# Side-chain changes in a minibinder for a bacterial salicylate esterase

Target, salicylate esterase: MEQNCLNDGESLRDSIPPRCQALFDSLARESDDRTMVMPFEMWREVLLNDADLELARSSYARLSPEPYQPWLDKLDLKQFYSLRIPKSYLYCTEDNVLPQGDWGWHPRMSSRLGLFRFVQMSGSHEVMFSNPVGLAEKMIAAGRD

Starting binder: MTFDSVDDQIDAVLDAADELRRSRPGRVIFPPSGGIIIISTDDPVAIAIADELARQLARFLRPILEEREARRR

Co-folded model of the target and the binder:
């Protein structure tokens, strides 16, 4: 697997590192209904790595098992990548779910989004739980330009 | 009211999306791969394309956000 981002004709499974692919495959295989239940430790330590235990527990309680098959379905991104309208992409600098470094993510994302503005803020992959006010402010600022 | 803080957090994000729509139509997309895609447009074709992308991508959080948005309006 190369440096994955959202590619036309690939699945969501293809967009994550091989070790995460193996984990999700295993979770689905071990389930009775081909769903993936996020382990709490992965939620707290990787996805919400900017929060304390109490927030990690309360947000985790809202999650439900995710169907596995949609992660395998190929994405059809042709129409979206053909749009020639302004877009903003907001990225959280402590998000460790994707391949490391802004360089791999930024050059790849900017080349695929066309007319594109890159916006950053501090936070984890799940920043909507750890800093919803900061996220809201950045979204509004990014959308008004 | 006895809502936990997670519901307030979801509402804050939805309020931001509503504020963007008040200034002009658009969409906010939460890809499961991370980040947030923000589109500000009044072109109904572009909005339909953005909605299809959101359907394909935001599966983890999209049901929660859609349920809350529907109950708010």
């Amino acid at each position: 697997m190369e440096q994955n981002c959202l590619n036309d004709g690939e699945s969501l499974r293809d967009s994550i590192p091989p070790r995460c692919q193996a984990l999700f495959d295993s979770l689905a295989r071990e389930s009775d209904d081909r769903t993936m239940v996020m382990p709490f430790e992965m939620w707290r330590e990787v996805l919400l790595n900017d929060a304390d235990l109490e927030l990690a527990r309360s947000s985790y309680a809202r999650l439900s098992p995710e169907p596995y098959q949609p992660w395998l379905d190929k994405l059809d991104l042709k129409q979206f990548y053909s749009l020639r309208i302004p877009k903003s992409y907001l990225y959280c600098t402590e998000d460790n779910v994707l391949p490391q470094g802004d360089w791999g993510w930024h050059p790849r994302m900017s080349s695929r989004l066309g007319l594109f503005r890159f916006v950053q803020m501090s936070g984890s992959h799940e920043v909507m739980f750890s800093n919803p006010v900061g996220l809201a402010e950045k979204m509004i600022a990014a959308g008004r330009d | 009211m006895t809502f936990d803080s997670v519901d307030d957090q979801i509402d804050a994000v939805l309020d931001a999306a509503d504020e963007l729509r008040r200034s002009r139509p658009g969409r906010v997309i939460f890809p499961p791969s991370g980040g947030i895609i923000i589109i500000s447009t009044d072109d109904p074709v572009a909005i339909a394309i953005a909605d299809e992308l959101a359907r394909q991508l935001a599966r983890f959080l999209r049901p929660i956000l859609e349920e809350r948005e529907a109950r708010r309006r």

All structures and outcomes here were computed predictions, not laboratory measurements.

## Variant 1

With Q9→F, R24→N and I36→L, the binder was predicted to bind worse than its parent, the starting design. In the parent, Q9 in helix 1 hydrogen-bonded to the backbone of target F129, and I36 in strand 2 lay against target L135 and M139. Phenylalanine cannot make that bond, but the variant could not be placed reliably, leaving the cause uncertain.

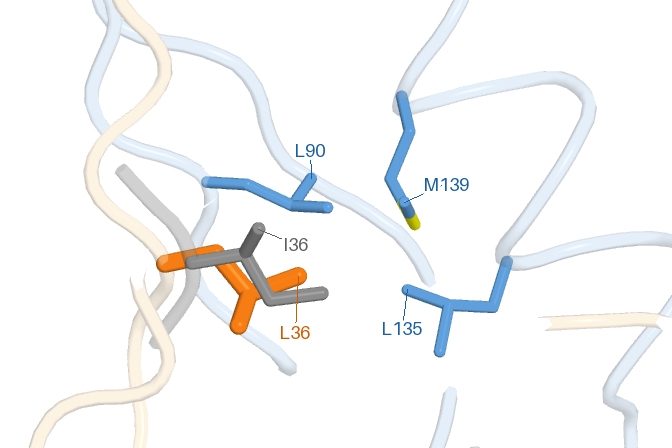
Binder I36→L is shown with the old side chain gray, the new one orange, and target L90, L135 and M139 blue. Dashes in these pictures mark polar contacts in a single prediction; only those that persist from model to model count as bonds in the text.

## Variant 2

The mutations E19→R, I49→T and Q56→R worsened predicted binding and left no dependable pose. Binder E19 had formed a salt bridge with target R144, while I49 in helix 2 had rested on target Q79, F80 and L83. Charge repulsion and reduced hydrophobic surface were both plausible costs.

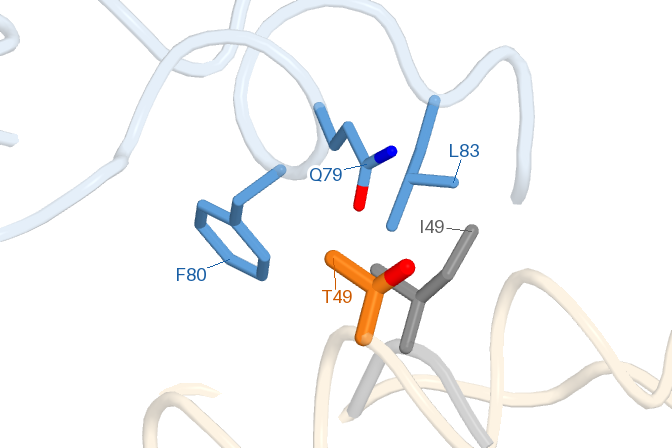
Binder I49→T appears with target Q79, F80 and L83.

## Variant 3

A variant carrying P32→V, I36→V and S40→D was predicted to bind worse. Its position was unresolved. Binder P32, in a loop, had contacted target L12, and S40 had hydrogen-bonded to the backbone of target G143. Removing proline may have loosened the loop, and aspartate lacks serine's hydroxyl donor.

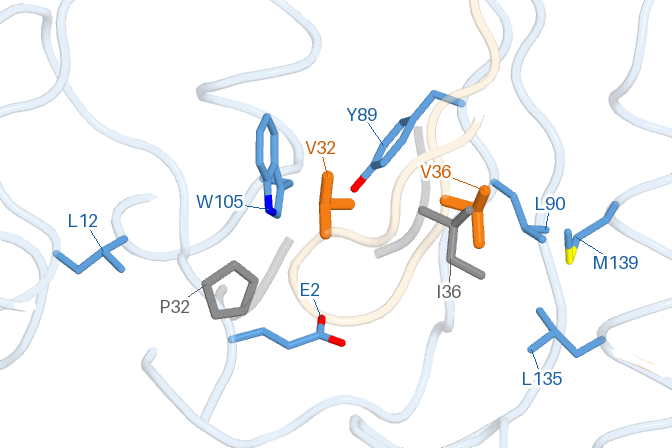
Binder I36→V and P32→V are drawn with target L12, L90, L135 and M139.

## Variant 4

After S5→Q, F60→I and I64→T, predicted binding was about the same, so the parent stayed. In helix 3, binder position 60 traded target E66 for L12 and P70, while T64 gained a hydrogen bond to the backbone of target R62. Binder position 5 still had no consistent partner. New contacts alone did not guarantee improvement.

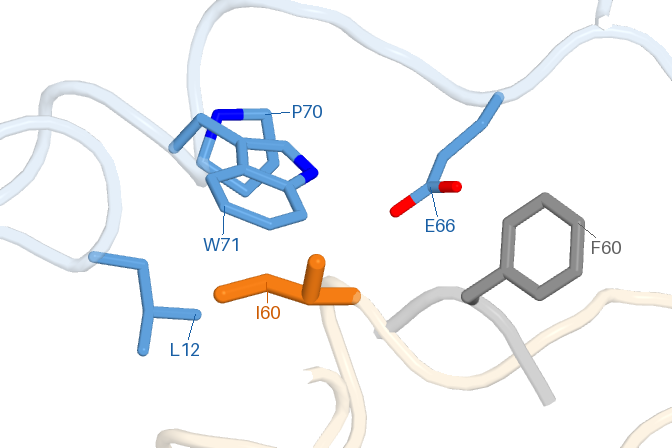
Binder F60→I appears near target L12, E66 and P70, with the old binder overlaid on the new pose.

## Variant 5

Combining F30→Q, I38→Y and A46→V made predicted binding far worse. Binder I38 had paired its backbone with target S88 and set its side chain against target M139. A bulky tyrosine may have disrupted this strand pairing, though no trustworthy pose was available to check.

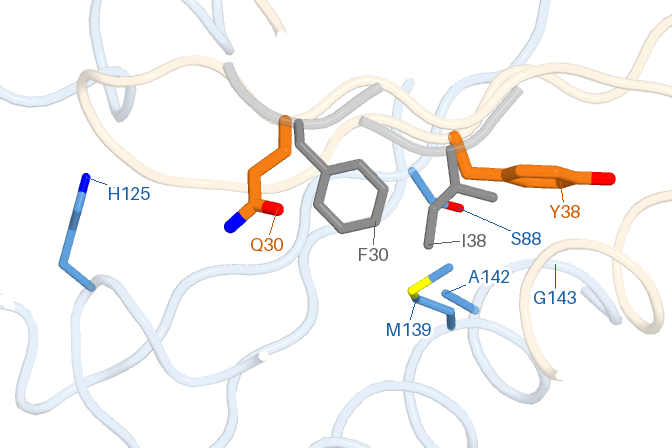
Binder I38→Y and F30→Q are shown with target S88, M139 and A142.

## Variant 6

The D7→Q, S40→P and A46→L variant was predicted to bind far worse, with no settled placement. Glutamine removed the charge that binder D7 had paired with target R62, and proline suits a strand poorly. Binder A46 in helix 2 had only grazed target L83 and I85, but leucine may have crowded that spot.

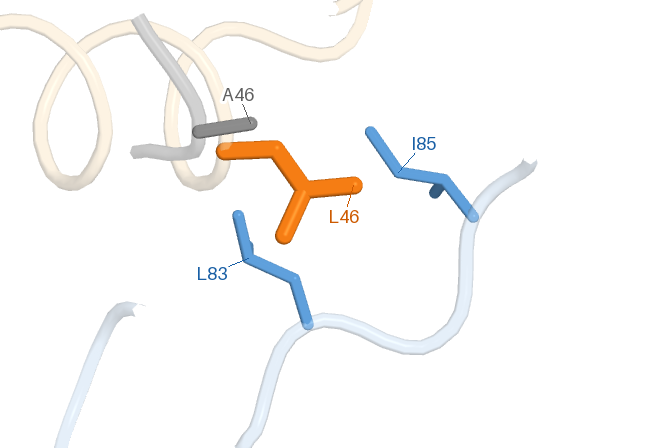
Binder A46→L sits beside target L83 and I85.

## Variant 7

Q9→H, G35→A and T41→R together gave much worse predicted binding. In the parent's loops, G35 had skimmed target Y89, L90 and D95, and T41 had touched target I85. Larger residues might not have fitted there, but the modelled complex was too uncertain to tell.

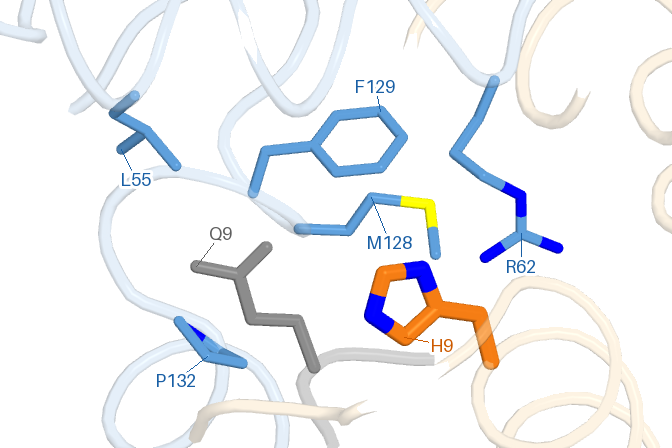
Binder Q9→H is overlaid on the parent's pose near target F129 and P132.

## Variant 8

With Q9→V, A16→Y and G34→Q, the binder was expected to bind far worse. No credible pose emerged. Valine could not reproduce the side-chain hydrogen bonding of binder Q9. Binder G34 had made a backbone hydrogen bond to target Y89, possibly using a loop shape that favored glycine.

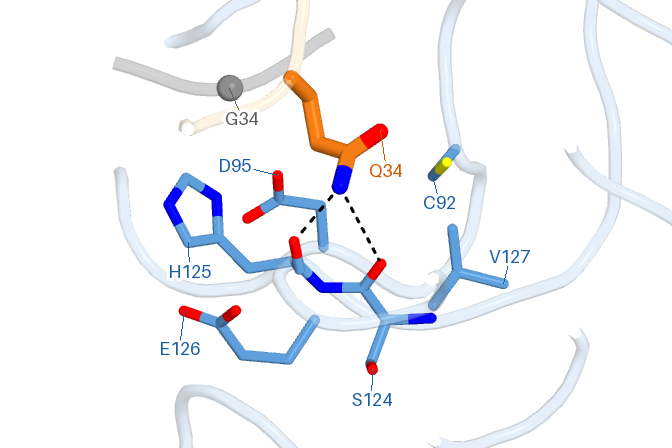
Binder G34→Q is drawn among target C92, D95, H125 and E126.

## Variant 9

Introducing F30→D, V45→E and R59→V led to worse predicted binding and an undetermined pose. Binder R59 had reached target P70, perhaps too far for valine. Binder F30 had bordered target M139, a nonpolar neighbor probably ill suited to aspartate.

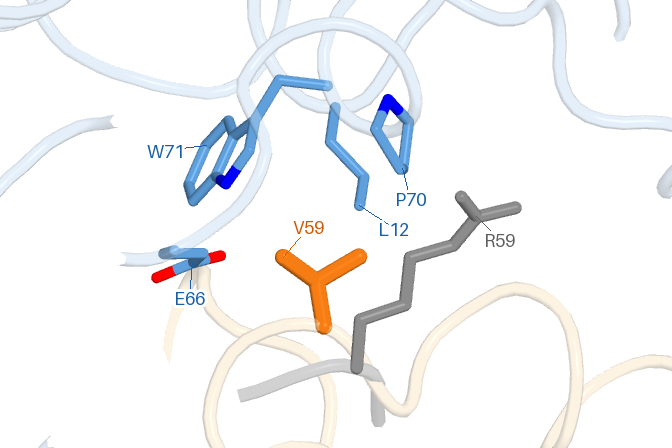
Binder R59→V appears with target L12, E66, P70 and W71.

## Variant 10

The Q9→I, G35→L and A46→M variant was predicted to bind far worse. It replaced the polar partner of target F129's backbone and enlarged two small binder residues at the target surface. Without a reliable structure, their effects could not be traced.

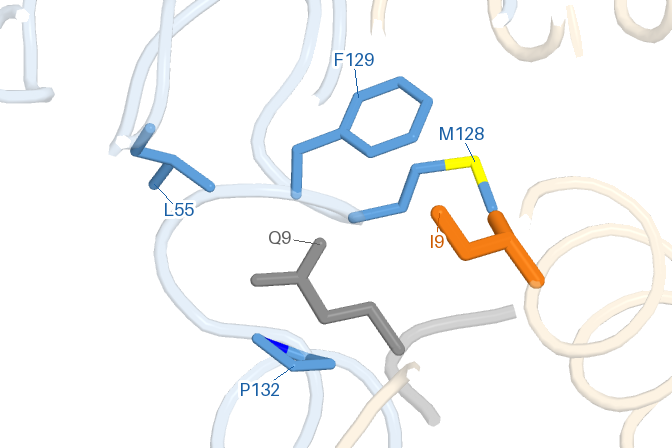
Binder Q9→I is superimposed on the parent's pose beside target L55, F129 and P132.

## Variant 11

With Q9→R, R59→I and I64→L, the binder was predicted to bind far better and became the parent. Binder R9 kept the hydrogen bond to target F129's backbone and also reached target L55. Binder I59 contacted target L12, E66 and W71 as well as P70, while L64 remained peripheral.

Arginine plausibly combined reach with hydrogen bonding, and isoleucine seemed to suit a largely hydrophobic patch, although no mutation was tested alone.

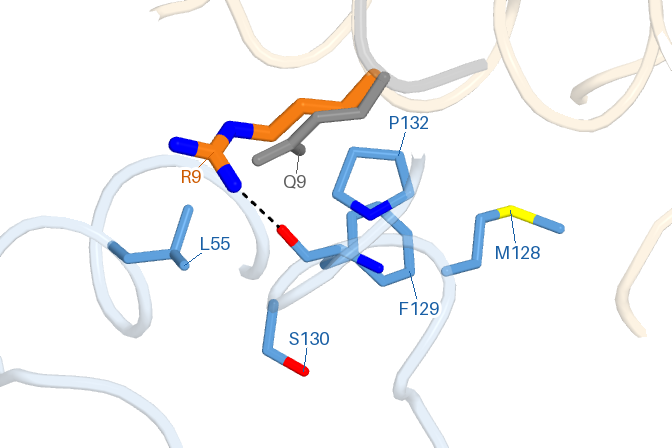
Binder Q9→R is shown with target L55, F129 and P132.

## Variant 12

V6→Y, R9→K and L20→H made predicted binding far worse than the new parent's. Binder K9 retained only target P132, and H20 in helix 1 lost target M139 and I140. Binder Y6 gained a hydrogen bond to target F129's backbone, apparently too little compensation. Positive charge alone did not preserve arginine's contacts.

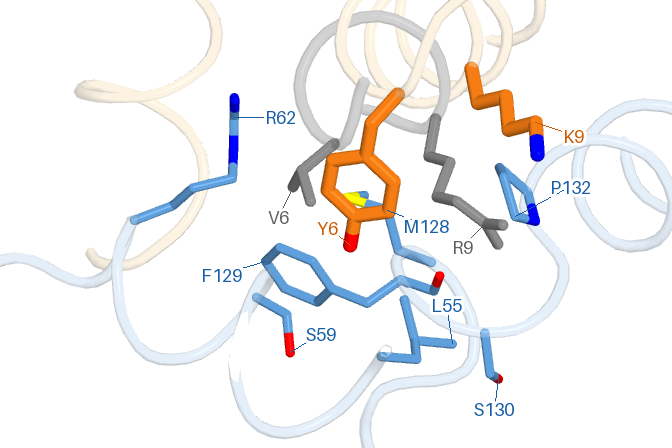
Binder V6→Y and R9→K appear with target L55, R62, F129 and P132.

## Variant 13

The combination D7→S, L53→I and E67→N was predicted to bind much worse. Binder D7 and E67 had both formed salt bridges with target R62; only a hydrogen bond from S7 replaced them. Binder I53 still met target L77 and F80, so lost charge pairing seemed the likelier cause.

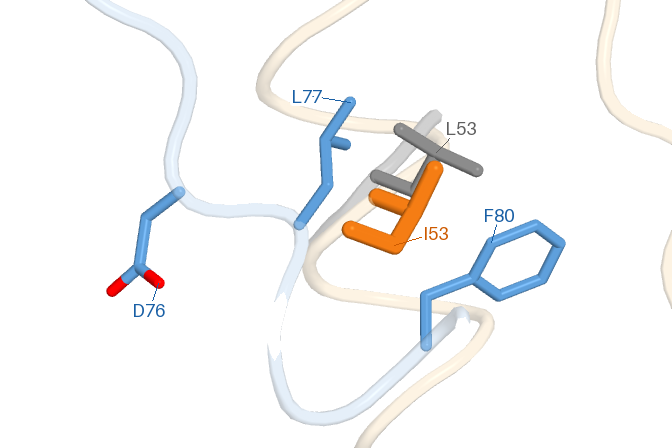
Binder L53→I lies beside target D76, L77 and F80.

## Variant 14

After F3→Y, I37→M and A46→P, predicted binding was far worse and the pose unreliable. In the parent, F3 had covered target P132 and V133, I37 had met target F80, and A46 had touched target L83. Proline may have distorted helix 2, though the other mutations could also have contributed.

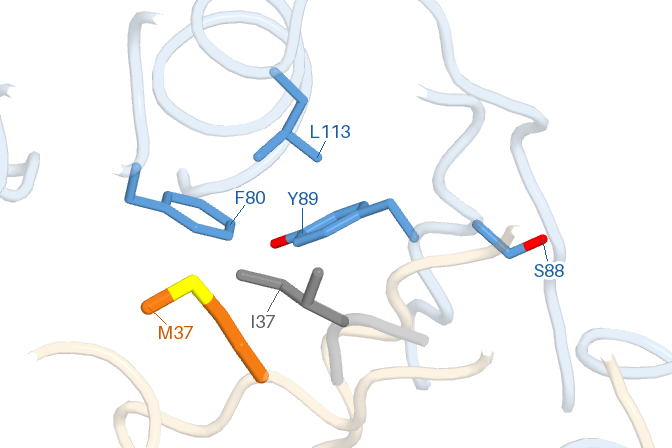
Binder I37→M is overlaid on the parent's pose near target F80, Y89 and L113.

## Variant 15

A binder bearing A17→L, A46→E and E67→I was predicted to bind far worse. Its E46 put a charge against nonpolar target L83 and I85, and I67 gave up the salt bridge to target R62. Binder L17 reached target M139 as binder V13 and V28 lost it, suggesting displacement of existing packing.

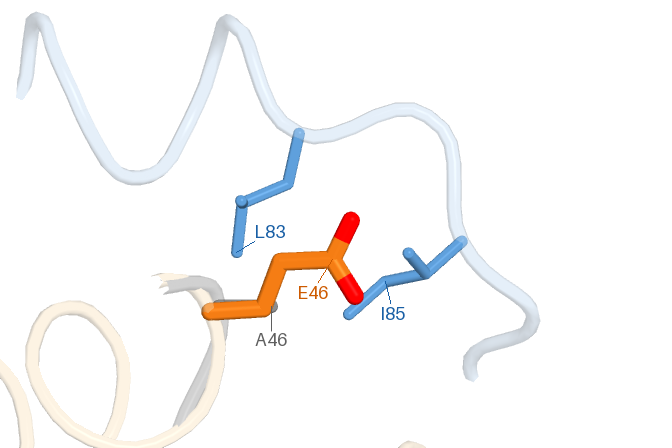
Binder A46→E is drawn with target L83 and I85.

## Variant 16

A12→F, A16→W and P63→S resulted in much worse predicted binding. Binder F12 gained target P132, V133 and A136, but S63 lost target S64. Binder W16 kept alanine's partners, while its helix neighbors V13, E19 and L20 each lost contact with part of the target. Tryptophan may have wedged helix 1 away.

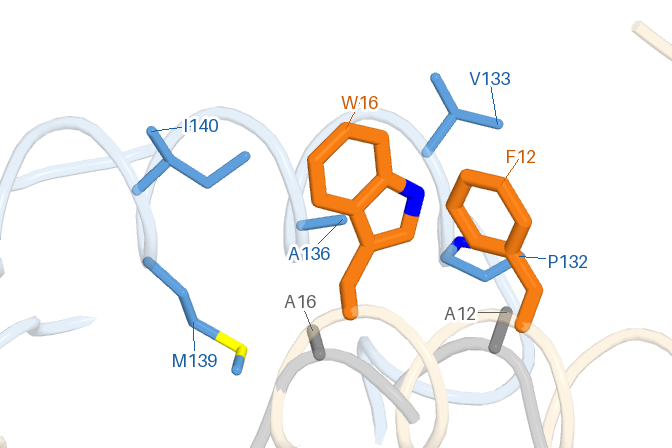
Binder A16→W and A12→F appear with target P132, V133, A136 and I140.

## Variant 17

The V6→G, V13→F and F60→L variant was expected to bind far worse. Binder G6 no longer held target S58, S59, R62 or F129, and L60 lost the parent's contacts with target W43, L63 and F129. Binder F13 found no new partners. Uncovering the surface around target F129 probably contributed.

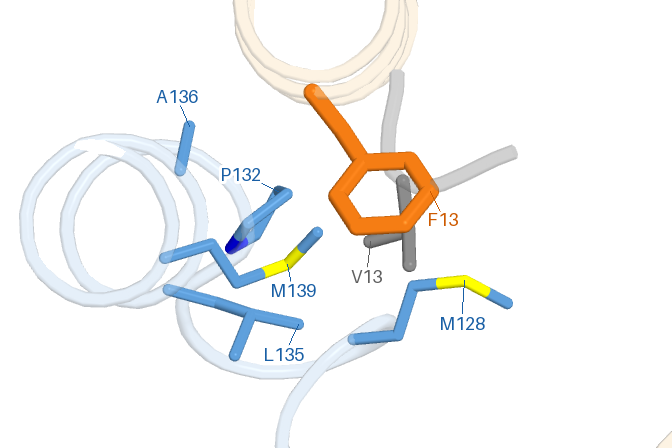
Binder V13→F is shown among target M128, P132, L135 and M139.

## Variant 18

With I29→D, T41→I and L57→F, predicted binding became far worse, and no clear arrangement emerged. Binder L57 in helix 2 had nestled among target L6, L12 and L75, where a rigid ring might have fitted poorly. Binder D29 also introduced charge into strand 1, which had lain near target F80.

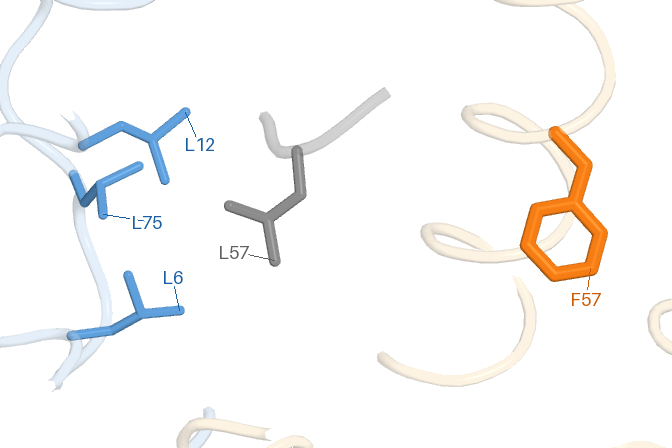
Binder L57→F is superimposed on the parent's pose with target L6, L12 and L75.

## Variant 19

The A12→Y, I39→V and Q56→R variant was predicted to bind better, and its mutations were kept. Binder Y12 spread over target P132, V133 and A136. The smaller V39 added target F80, and neighboring binder S40 gained backbone pairing with target P86, suggesting a better-seated strand. Binder position 56 exchanged a hydrogen bond to target D76's backbone for contact with target L75.

Credit remained shared: Q56→R and an aromatic residue at binder position 12 had each also appeared in a poorer variant.

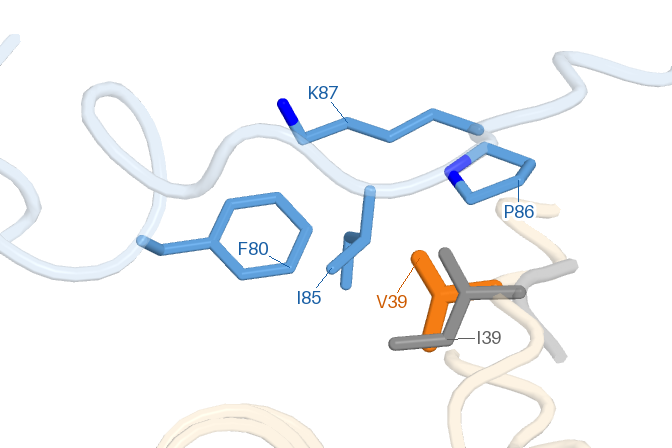
Binder I39→V appears with target F80, I85, P86 and K87.

## What the predictions favored

Variant 19 was the best design, predicted to bind far better than the start. It carried Q9→R, A12→Y, I39→V, Q56→R, R59→I and I64→L.

Final binder: MTFDSVDDRIDYVLDAADELRRSRPGRVIFPPSGGIIIVSTDDPVAIAIADELARRLAIFLRPLLEEREARRR

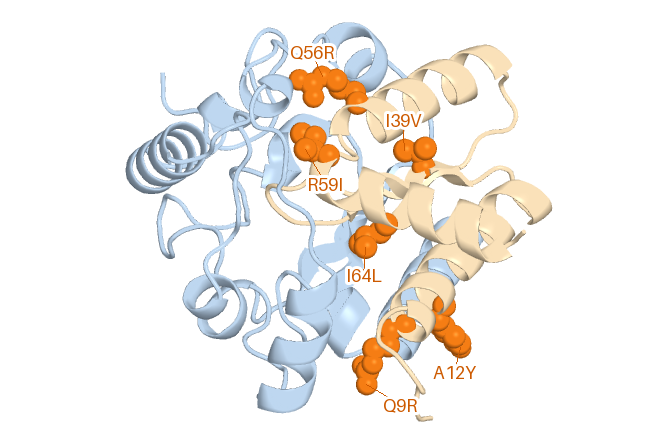
The final complex shows the target pale blue, the binder pale orange, and side chains changed from the start as orange spheres.

Because mutations came in groups, the preferences at single positions were inferences. Along and just before binder helix 1, the predictions favored nonpolar V6, I10, V13 and L20 and a small A16, facing the target stretch from M128 to G143. They also favored a long hydrogen-bond donor, R9, and accommodated an aromatic Y12. Acidic binder D7, E67 and E19 complemented target R62 and R144.

Binder strand 2 paired with the target backbone, using branched I36, I38 and V39 and a small, polar S40. Hydrophobic binder I49 and L53 covered target F80, while binder L57, I59 and F60 met the patches around target L12, W71 and F129.

The changes to avoid were those that accompanied worse predicted binding: replacing binder G34, G35 or A46, adding bulky rings at 16 or 38, stripping the side chain from 6, removing salt bridges, and placing acidic residues against the target's nonpolar surfaces.